# Tuning a nanobody against a Gfo/Idh/MocA family oxidoreductase

A methionine stands out at this site, offering a flexible, hydrophobic side chain on a helix it shares with a histidine and an aspartate. The target is a Gfo/Idh/MocA family oxidoreductase from Bacillota, possibly just one domain of it, and the binder is a nanobody. All structures and binding outcomes here are computed, not measured.

Target sequence: MKLGIIGAGMIVHDFLTFASEIPNLDLQAICATIAEKEVIEHLADSNNINKTYTDFKEFLLDEDVDTVYVAVPNHLHFQFSKDSLNAGKHVICEKPFTSNLREAKELFELAESKHLFYQMSKK

Starting nanobody: QVQLQESGGGLVQAGGSLRLSCAASGSSSIIPVMGWYRQAPGKQREFVAISEVKGTFVAGSVKGRFTISRDNAKNTVYLQMNSLEPEDTAVYYCNVAHRGTDYWGQGTQVTVSA

Co-folded model of the target and the binder:
């Protein structure tokens, strides 16, 4: 699994404390806002993440990323997940999936139509 | 589950110091990731400092002035704020992540007068 991370919050810092224990997980990229640039550079240096992005569209064009971990505030989960699936990336998102059940169903249907997966991260 | 209790905010003159505290209760284990964000009026919440398993990191705008530390026996994180400037005026939020869930304090006001 060649993972790209979207987000720079405490959930991402927590995930990275045990990411090295996950078998077959390659940390390829981390993406966040321009205001979070120094945080993602710190995380990349500390965790040997290959690339950092402050532009989500450029991040989605990275062919070394096959799976996107969506770890942004809840109200942004739907749009980031949808755009990642549309870019041909598998999606793992933090809890909750989206703000409502209709959005979750739409994302599952989109993933199925593209032969991708959309799933919630396991604790 | 995890409850956060913030303290230490207040009004201070420019050049002064404050020490913020955030005690996390409801966990029997050490919380590995604890930190501080702040939000000034009309601005987005921004990163200030974090204490991680591997060490500490502070935002460039406060480097050399703010220091983060922790007491693992108390699950408490501290933010020592020195050489305070009016631009540091904000609500300061404690934020921790534990077992895939993040928790936010209610915030403590810091006001730095010229």
């Amino acid at each position: 699994m060649k993972l790209g991370i979207i987000g720079a919050g405490m959930i991402v810092h927590d995930f990275l404390t045990f990411a090295s224990e996950i078998p077959n997980l390659d940390l390829q990229a981390i993406c966040a806002t321009i205001a979070e640039k120094e945080v993602i550079e710190h995380l990349a240096d500390s965790n040997n993440i290959n690339k950092t992005y402050t532009d989500f569209k450029e991040f989605l064009l990275d062919e070394d990323v096959d799976t996107v971990y969506v770890a942004v505030p809840n109200h942004l989960h739907f749009q980031f997940s949808k755009d990642s699936l549309n870019a041909g990336k598998h999606v793992i998102c933090e809890k909750p999936f989206t703000s409502n059940l209709r959005e979750a169903k739409e994302l599952f249907e989109l993933a199925e139509s593209k032969h991708l997966f959309y799933q919630m991260s396991k604790k | 589950q995890v409850q956060l209790q913030e303290s230490g905010g207040g009004l201070v003159q420019a050049g002064g110091s404050l020490r913020l505290s955030c005690a996390a209760s409801g966990s029997s284990s050490i919380i590995p990731v604890m930190g501080w964000y702040r939000q000034a009026p009309g601005k987005q919440r921004e990163f200030v400092a974090i204490s991680e398993v591997k060490g500490t990191f502070v935002a460039g705008s406060v480097k050399g002035r703010f220091t983060i530390s922790r007491d693992n026996a108390k699950n408490t994180v501290y933010l020592q704020m020195n050489s305070l400037e009016p631009e540091d005026t904000a609500v300061y939020y404690c934020n921790v992540a534990h077992r895939g869930t993040d928790y936010w304090g209610q915030g403590t006001q810091v006001t730095v007068s010229a």

Numbering is sequential along each chain, without an antibody scheme. In the starting model, the binder's Tyr37, Ile50, Asn95 and Ala97 surround the target's Met10, with Val33 against neighboring His13 and Asp14. On a second target helix, Glu38, Val39 and His42 meet the binder's Phe57, while binder Glu52 hydrogen-bonds to His13 and His42.

Mutations are always in the nanobody, and each design is compared with the parent, the best design up to that point.

## V58Y/H98Y/R99G/D102E

Introduced into this binder, V58Y/H98Y/R99G/D102E is a predicted setback for binding. The longer Glu102 keeps the contact with target Ile11, reaches Met10 and hydrogen-bonds to its backbone. However, positions 98 and 99 lose their light touch on target Asp14, and Tyr58 stays peripheral. Removing arginine near an aspartate may cost more than the new bond earns.

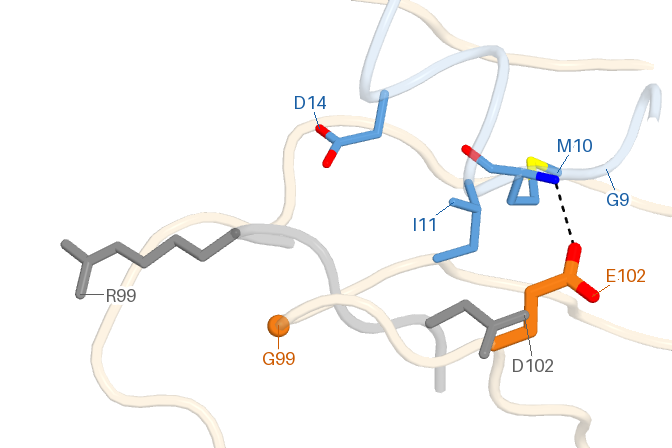
D102E and R99G near target Met10, Ile11 and Asp14, with old side chains gray, new ones orange and target residues blue. Dashes in these pictures mark polar contacts in a single prediction; the description keeps to bonds found in a majority of the models.

## P32G/F57Y

In the P32G/F57Y variant, predicted recognition of the target is far poorer than in the parent. No reliable bound arrangement emerges. Glycine could loosen CDR1, where proline only grazes target Asp14, while tyrosine brings a hydroxyl to a ring that lies against hydrophobic Val39 of the target.

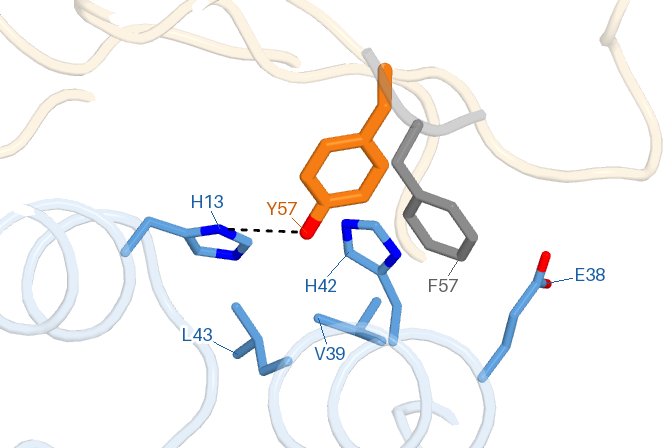
F57Y beside target Glu38, Val39 and His42.

## F57Y/A59L

With F57Y/A59L, affinity for the target is expected to decrease. Tyr57 hydrogen-bonds to target Glu38 and stays against His42, but leaves Val39. Leu59, like the alanine, hardly reaches Glu38. Binder Glu52 also loses its bond to His42, and Lys54 its bond to the target's Ser46 backbone. The new polar contact seems a poor trade.

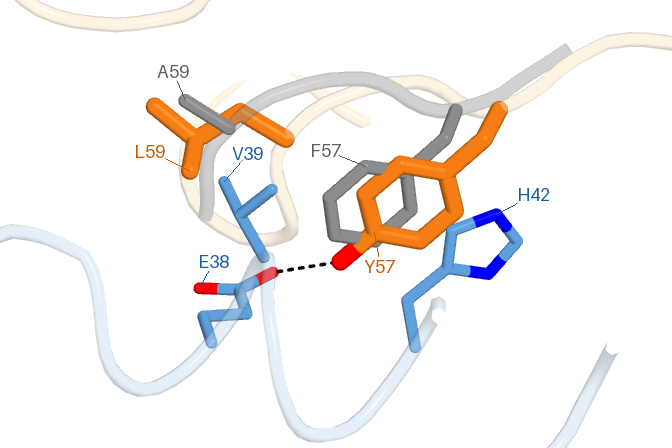
F57Y and A59L with target Glu38, Val39 and His42.

## G35Q/A59T/V96I/R99N

The predicted affinity conferred by G35Q/A59T/V96I/R99N trails the parent's by a wide margin. The complex cannot be modelled with confidence. Binder Gly35 and Val96 both border target Met10, so enlarging them may crowd it, although the mutations at 59 and 99 could also contribute.

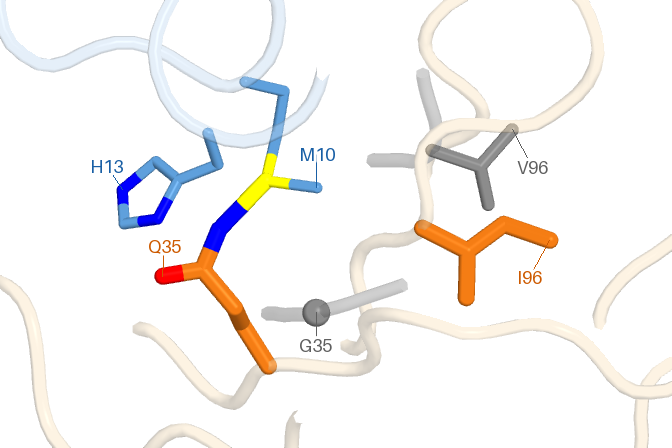
G35Q and V96I near target Met10 and His13.

## E52T/V53P

Between the parent and the E52T/V53P variant, the better predicted binder is the variant. The contacts don't readily explain this. Thr52 gives up glutamate's hydrogen bonds to the target histidines and, like Pro53, only brushes Thr17. Binder Lys54 switches its backbone partner from target Ser46 to Leu16. Proline may stiffen CDR2 usefully, but neither mutation is tested alone. This design becomes the parent.

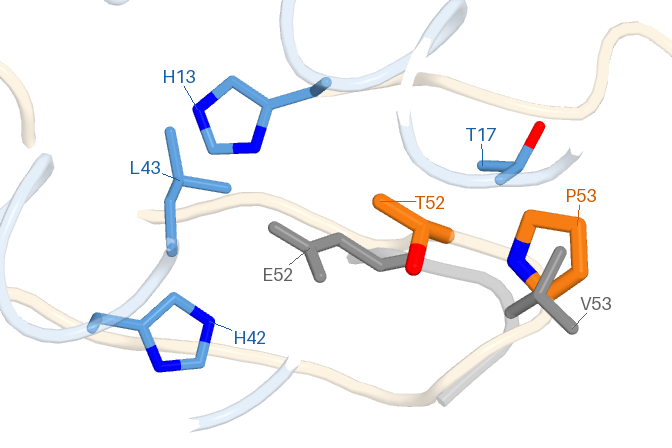
E52T and V53P among target His13, Thr17 and His42.

## G35S/I50S/F57S/G100N

G35S/I50S/F57S/G100N renders the binder much less potent at binding the target in the prediction. Its placement becomes uncertain. Serines replace Ile50, which covers target Met10 and His13, and Phe57, which covers the second helix, probably stripping away too much hydrophobic surface. Both glycines also acquire side chains close to the target.

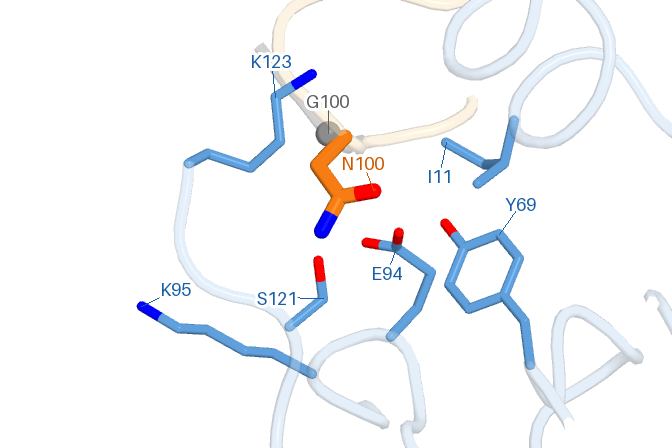
G100N, overlaid on the parent's pose, near target Ile11, Glu94 and Lys123.

## T52L/F57M/A97V/G100K

Introduced together, T52L/F57M/A97V/G100K is a large setback for predicted binding. The model finds no convincing way to seat the nanobody. Methionine is hydrophobic but lacks the flat face of Phe57, and valine adds bulk where Ala97 already meets target Met10, Ile11 and Asp14. Leu52 and Lys100 are also larger, leaving several possible causes.

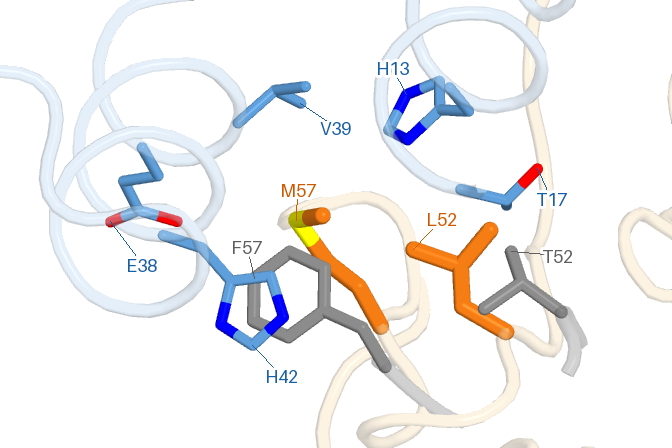
F57M and T52L near target His13, Thr17, Val39 and His42.

## I50V

In the I50V variant, modelled recognition of the target improves over the parent. Valine rests against target Met10 and His13 just as isoleucine does. Since the partners are unchanged, the likely explanation is fit: removing one carbon may relieve crowding while keeping a hydrophobic, beta-branched side chain. Val50 is carried forward.

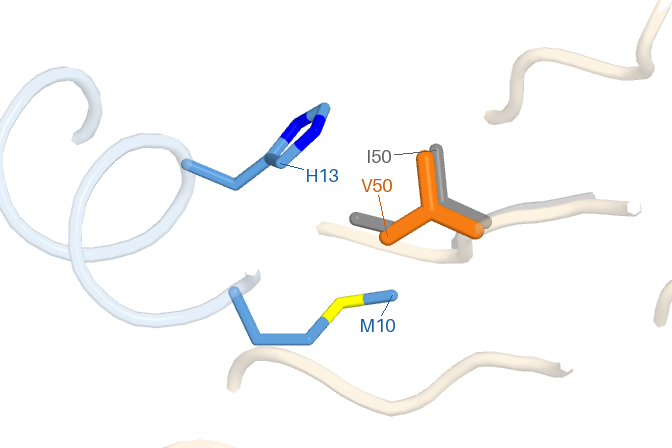
I50V against target Met10 and His13.

## V50D/T52H

With V50D/T52H, predicted affinity for the target drops sharply. There is no trustworthy docked structure to inspect. Aspartate would put a charge against target Met10, where shedding its water should be costly. Histidine also adds a ring where Thr52 only skims target His13 and Thr17.

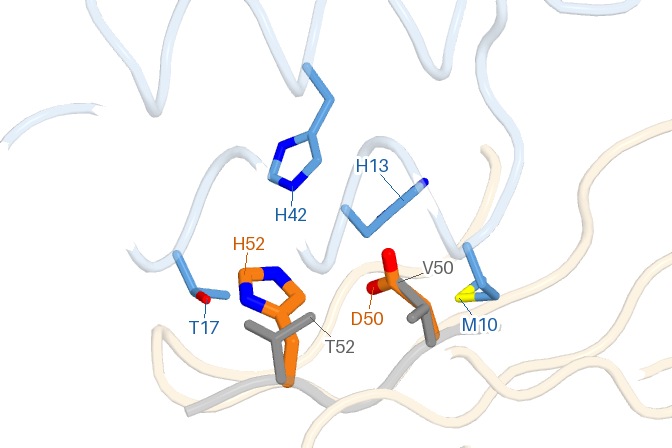
V50D and T52H near target Met10, His13 and Thr17.

## S29F/P32K/T52E/A59P

The computed affinity conferred by S29F/P32K/T52E/A59P exceeds that of the parent. Restored Glu52 again hydrogen-bonds to target His13 and His42, and now also lies against His42. Lys32 leans on target Thr17, whereas the proline only grazed Asp14. Phe29 makes no lasting contact, and Pro59 remains marginal.

Elsewhere, binder Pro53 settles onto Thr17, and Arg99 meets target Phe18 while its backbone bonds to Asp14. These gains apparently outweigh the loss of Lys54's bond to Leu16 and Ala97's contact with Asp14. No single mutation can take the credit, and all four pass into the new parent.

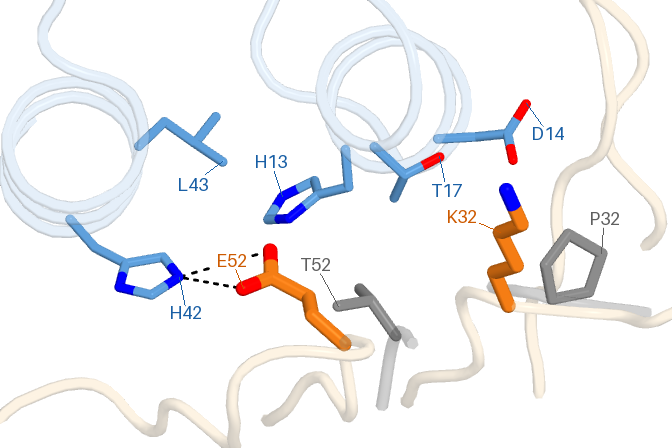
T52E and P32K with target His13, Asp14, Thr17 and His42.

## F57T

Of the parent and the F57T variant, the parent is predicted to bind far better. Threonine contacts and hydrogen-bonds to target His42 but no longer covers Glu38 or Val39. Binder Glu52 loses its own bond to His42, and a new contact between binder Phe47 and Met10 does not compensate. This isolated mutation suggests that the ring's broad coverage matters more than a hydrogen bond.

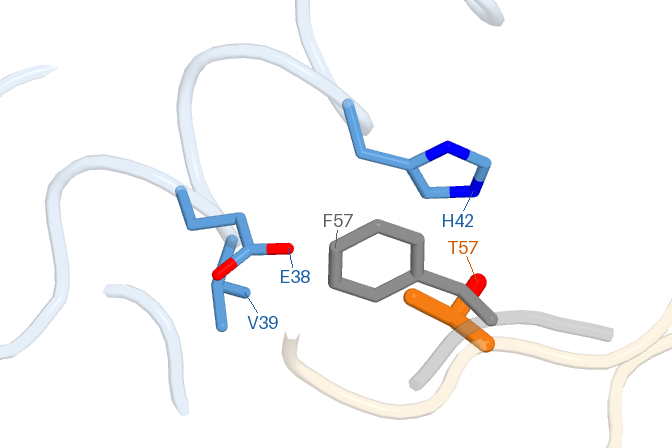
F57T facing target Glu38, Val39 and His42.

## E52P

E52P is predicted to make the binder much less potent at binding the target. Proline cannot bridge target His13 and His42 and makes no stable contact, while binder Arg99 slips off Phe18. Threonine was workable here in an earlier parent, so the penalty may also reflect backbone strain from consecutive prolines at 52 and 53.

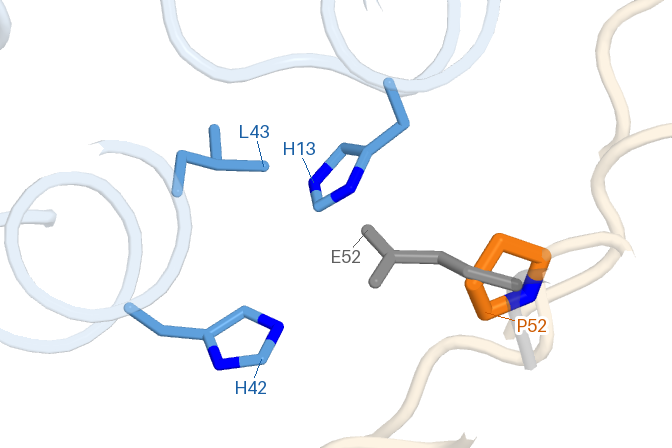
E52P near target His13, His42 and Leu43.

## V50I/H98Y/R99G/D102E

Introduced into this parent, V50I/H98Y/R99G/D102E is a setback for computed binding. Glu102 again bonds to the target's Met10 backbone and Ala97 regains Asp14, but Gly99 forfeits arginine's contacts with Asp14 and Phe18, and Tyr98 loses touch with the target. Ile50 keeps valine's partners but reverses an earlier gain, so CDR3 need not bear all the blame.

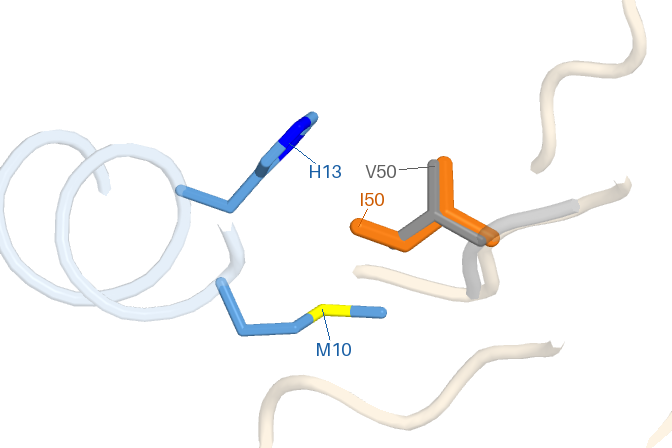
V50I beside target Met10 and His13.

## F57Y/R99F

In the F57Y/R99F variant, recognition of the target is predicted to be poorer than in the parent. Tyr57 bonds to the target's Glu38 backbone and keeps His42, but again lets go of Val39. Phe99 loses the backbone bond to Asp14 and, although aromatic, does not engage target Phe18. Added contacts from binder Phe47 to Met10 and Ala97 to Asp14 appear insufficient.

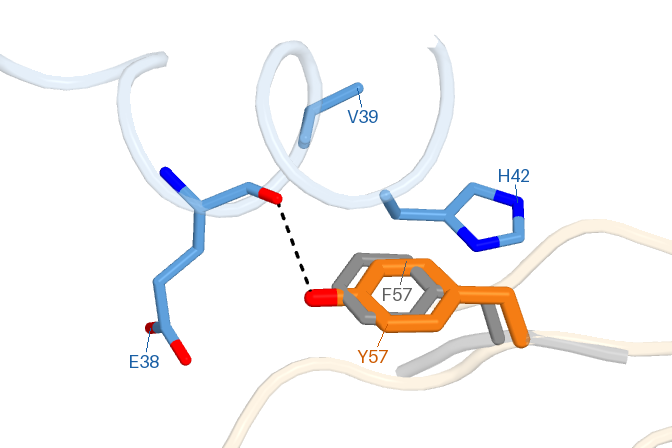
F57Y alongside target Glu38, Val39 and His42.

## F57H/G100A

With F57H/G100A, affinity for the target is expected to fall steeply. The smaller, more polar histidine ring retains only target His42. Ala100 stays as marginal as glycine, binder Arg99 shifts from target Phe18 to Lys123, and binder Phe47 picks up Met10. Uncovering Glu38 and Val39 is a plausible cause, though alanine could also disturb CDR3.

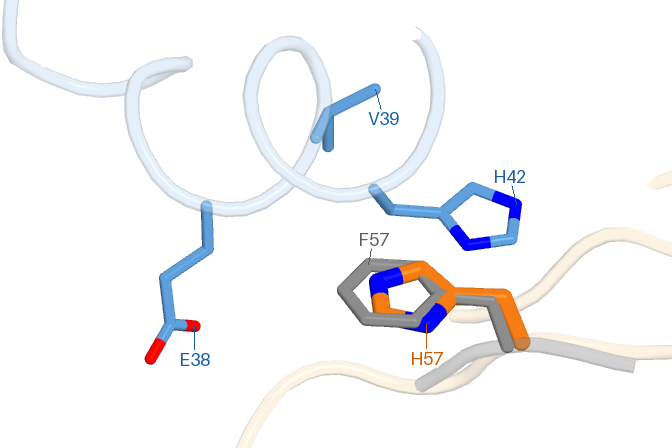
F57H with target Glu38, Val39 and His42.

## K32T/V50L

The modelled affinity conferred by K32T/V50L falls far short of the parent's. The shorter Thr32 loses target Thr17 and merely brushes Asp14. Leu50 still meets Met10 and His13, but binder Glu52 no longer bonds to His13. Leucine's extra bulk may disturb that histidine, though the two mutations cannot be separated.

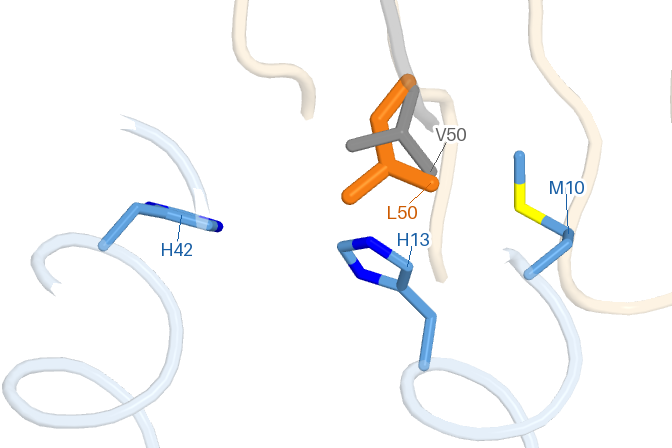
V50L near target Met10, His13 and His42.

## V50R/E52D/A97S/T101A

Between the parent and the V50R/E52D/A97S/T101A variant, the prediction strongly favors the parent. No dependable complex is obtained. Arginine and serine bring charge and polarity to the surface around target Met10, and aspartate may be too short to span the target histidines. Thr101 had only a glancing contact with Ile11 to lose.

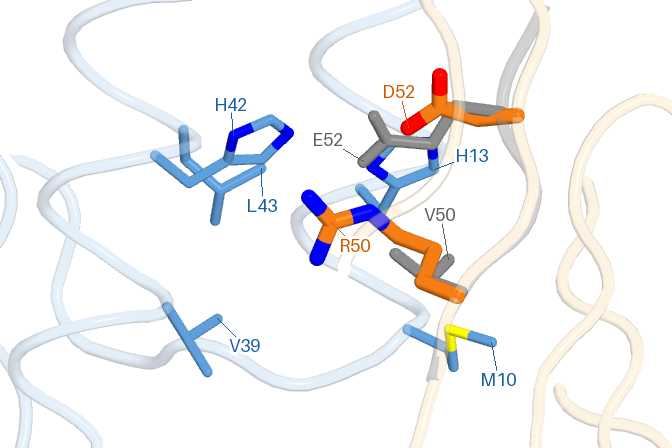
V50R and E52D near target Met10, His13 and His42.

## K54Y/F57I/P59A/A97G

K54Y/F57I/P59A/A97G leaves the binder far less potent in predicted binding. Its position on the target is unresolved. Lys54 and Pro59 are peripheral in the parent, so suspicion falls on the other two: isoleucine lacks the reach of Phe57, and glycine removes the methyl group that meets target Met10 and Ile11.

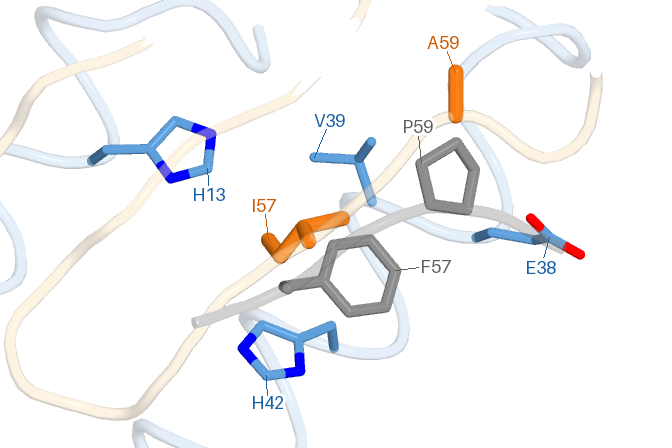
F57I and P59A near target Glu38, Val39 and His42.

## H98R

Introduced into this binder, H98R is a roughly neutral change for predicted binding. Like histidine, arginine only grazes target Asp14, so its charge seems to find little use, and neighboring Arg99 loses contact with Phe18. The parent is kept.

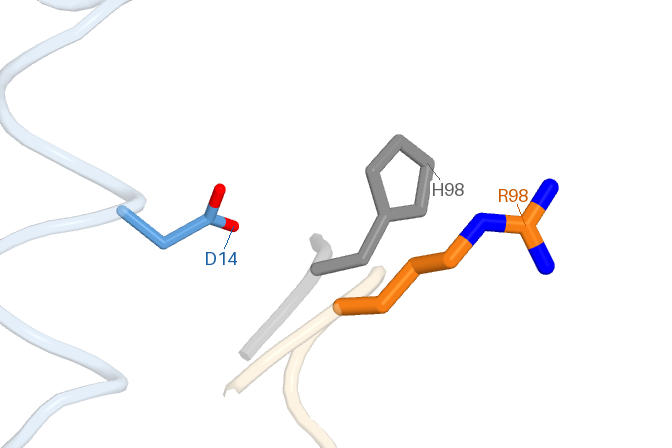
H98R near target Asp14.

## What this target wants

The best design comes from the S29F/P32K/T52E/A59P step and is predicted to bind far better than the starting nanobody, with a confidently modelled interface. Its net mutations are S29F/P32K/I50V/V53P/A59P, with position 52 back at glutamate.

Final nanobody: QVQLQESGGGLVQAGGSLRLSCAASGSSFIIKVMGWYRQAPGKQREFVAVSEPKGTFVPGSVKGRFTISRDNAKNTVYLQMNSLEPEDTAVYYCNVAHRGTDYWGQGTQVTVSA

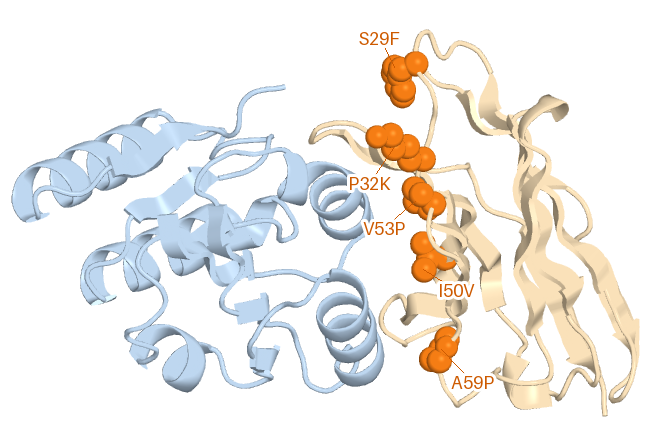
The final complex, with the target pale blue, the binder pale orange and side chains that differ from the start as orange spheres.

The predictions favor a snug, uncharged surround for target Met10, supplied by binder Val33, Tyr37, Val50, Asn95 and Ala97. Position 50 does best with a small hydrophobic side chain, and valine beats isoleucine in a direct comparison.

On the second helix, they favor phenylalanine at binder position 57, spanning target Glu38, Val39 and His42. Every design that replaces it fares worse, although only threonine is tested alone. Binder Phe47 adds cover on Val39, and Gly60's backbone bonds to Glu38.

Around these patches, the preferred model uses Glu52 to bridge target His13 and His42, Lys32 and Pro53 against Thr17, Arg99 at Asp14 and Phe18, and Asp102 against Ile11. Most of these preferences rest on combined mutations and are less certain.

The predictions argue against proline at 52 and, more tentatively, against bulk or charge beside Met10 and against replacing Arg99. They also discourage giving up a well-fitted contact to gain a hydrogen bond.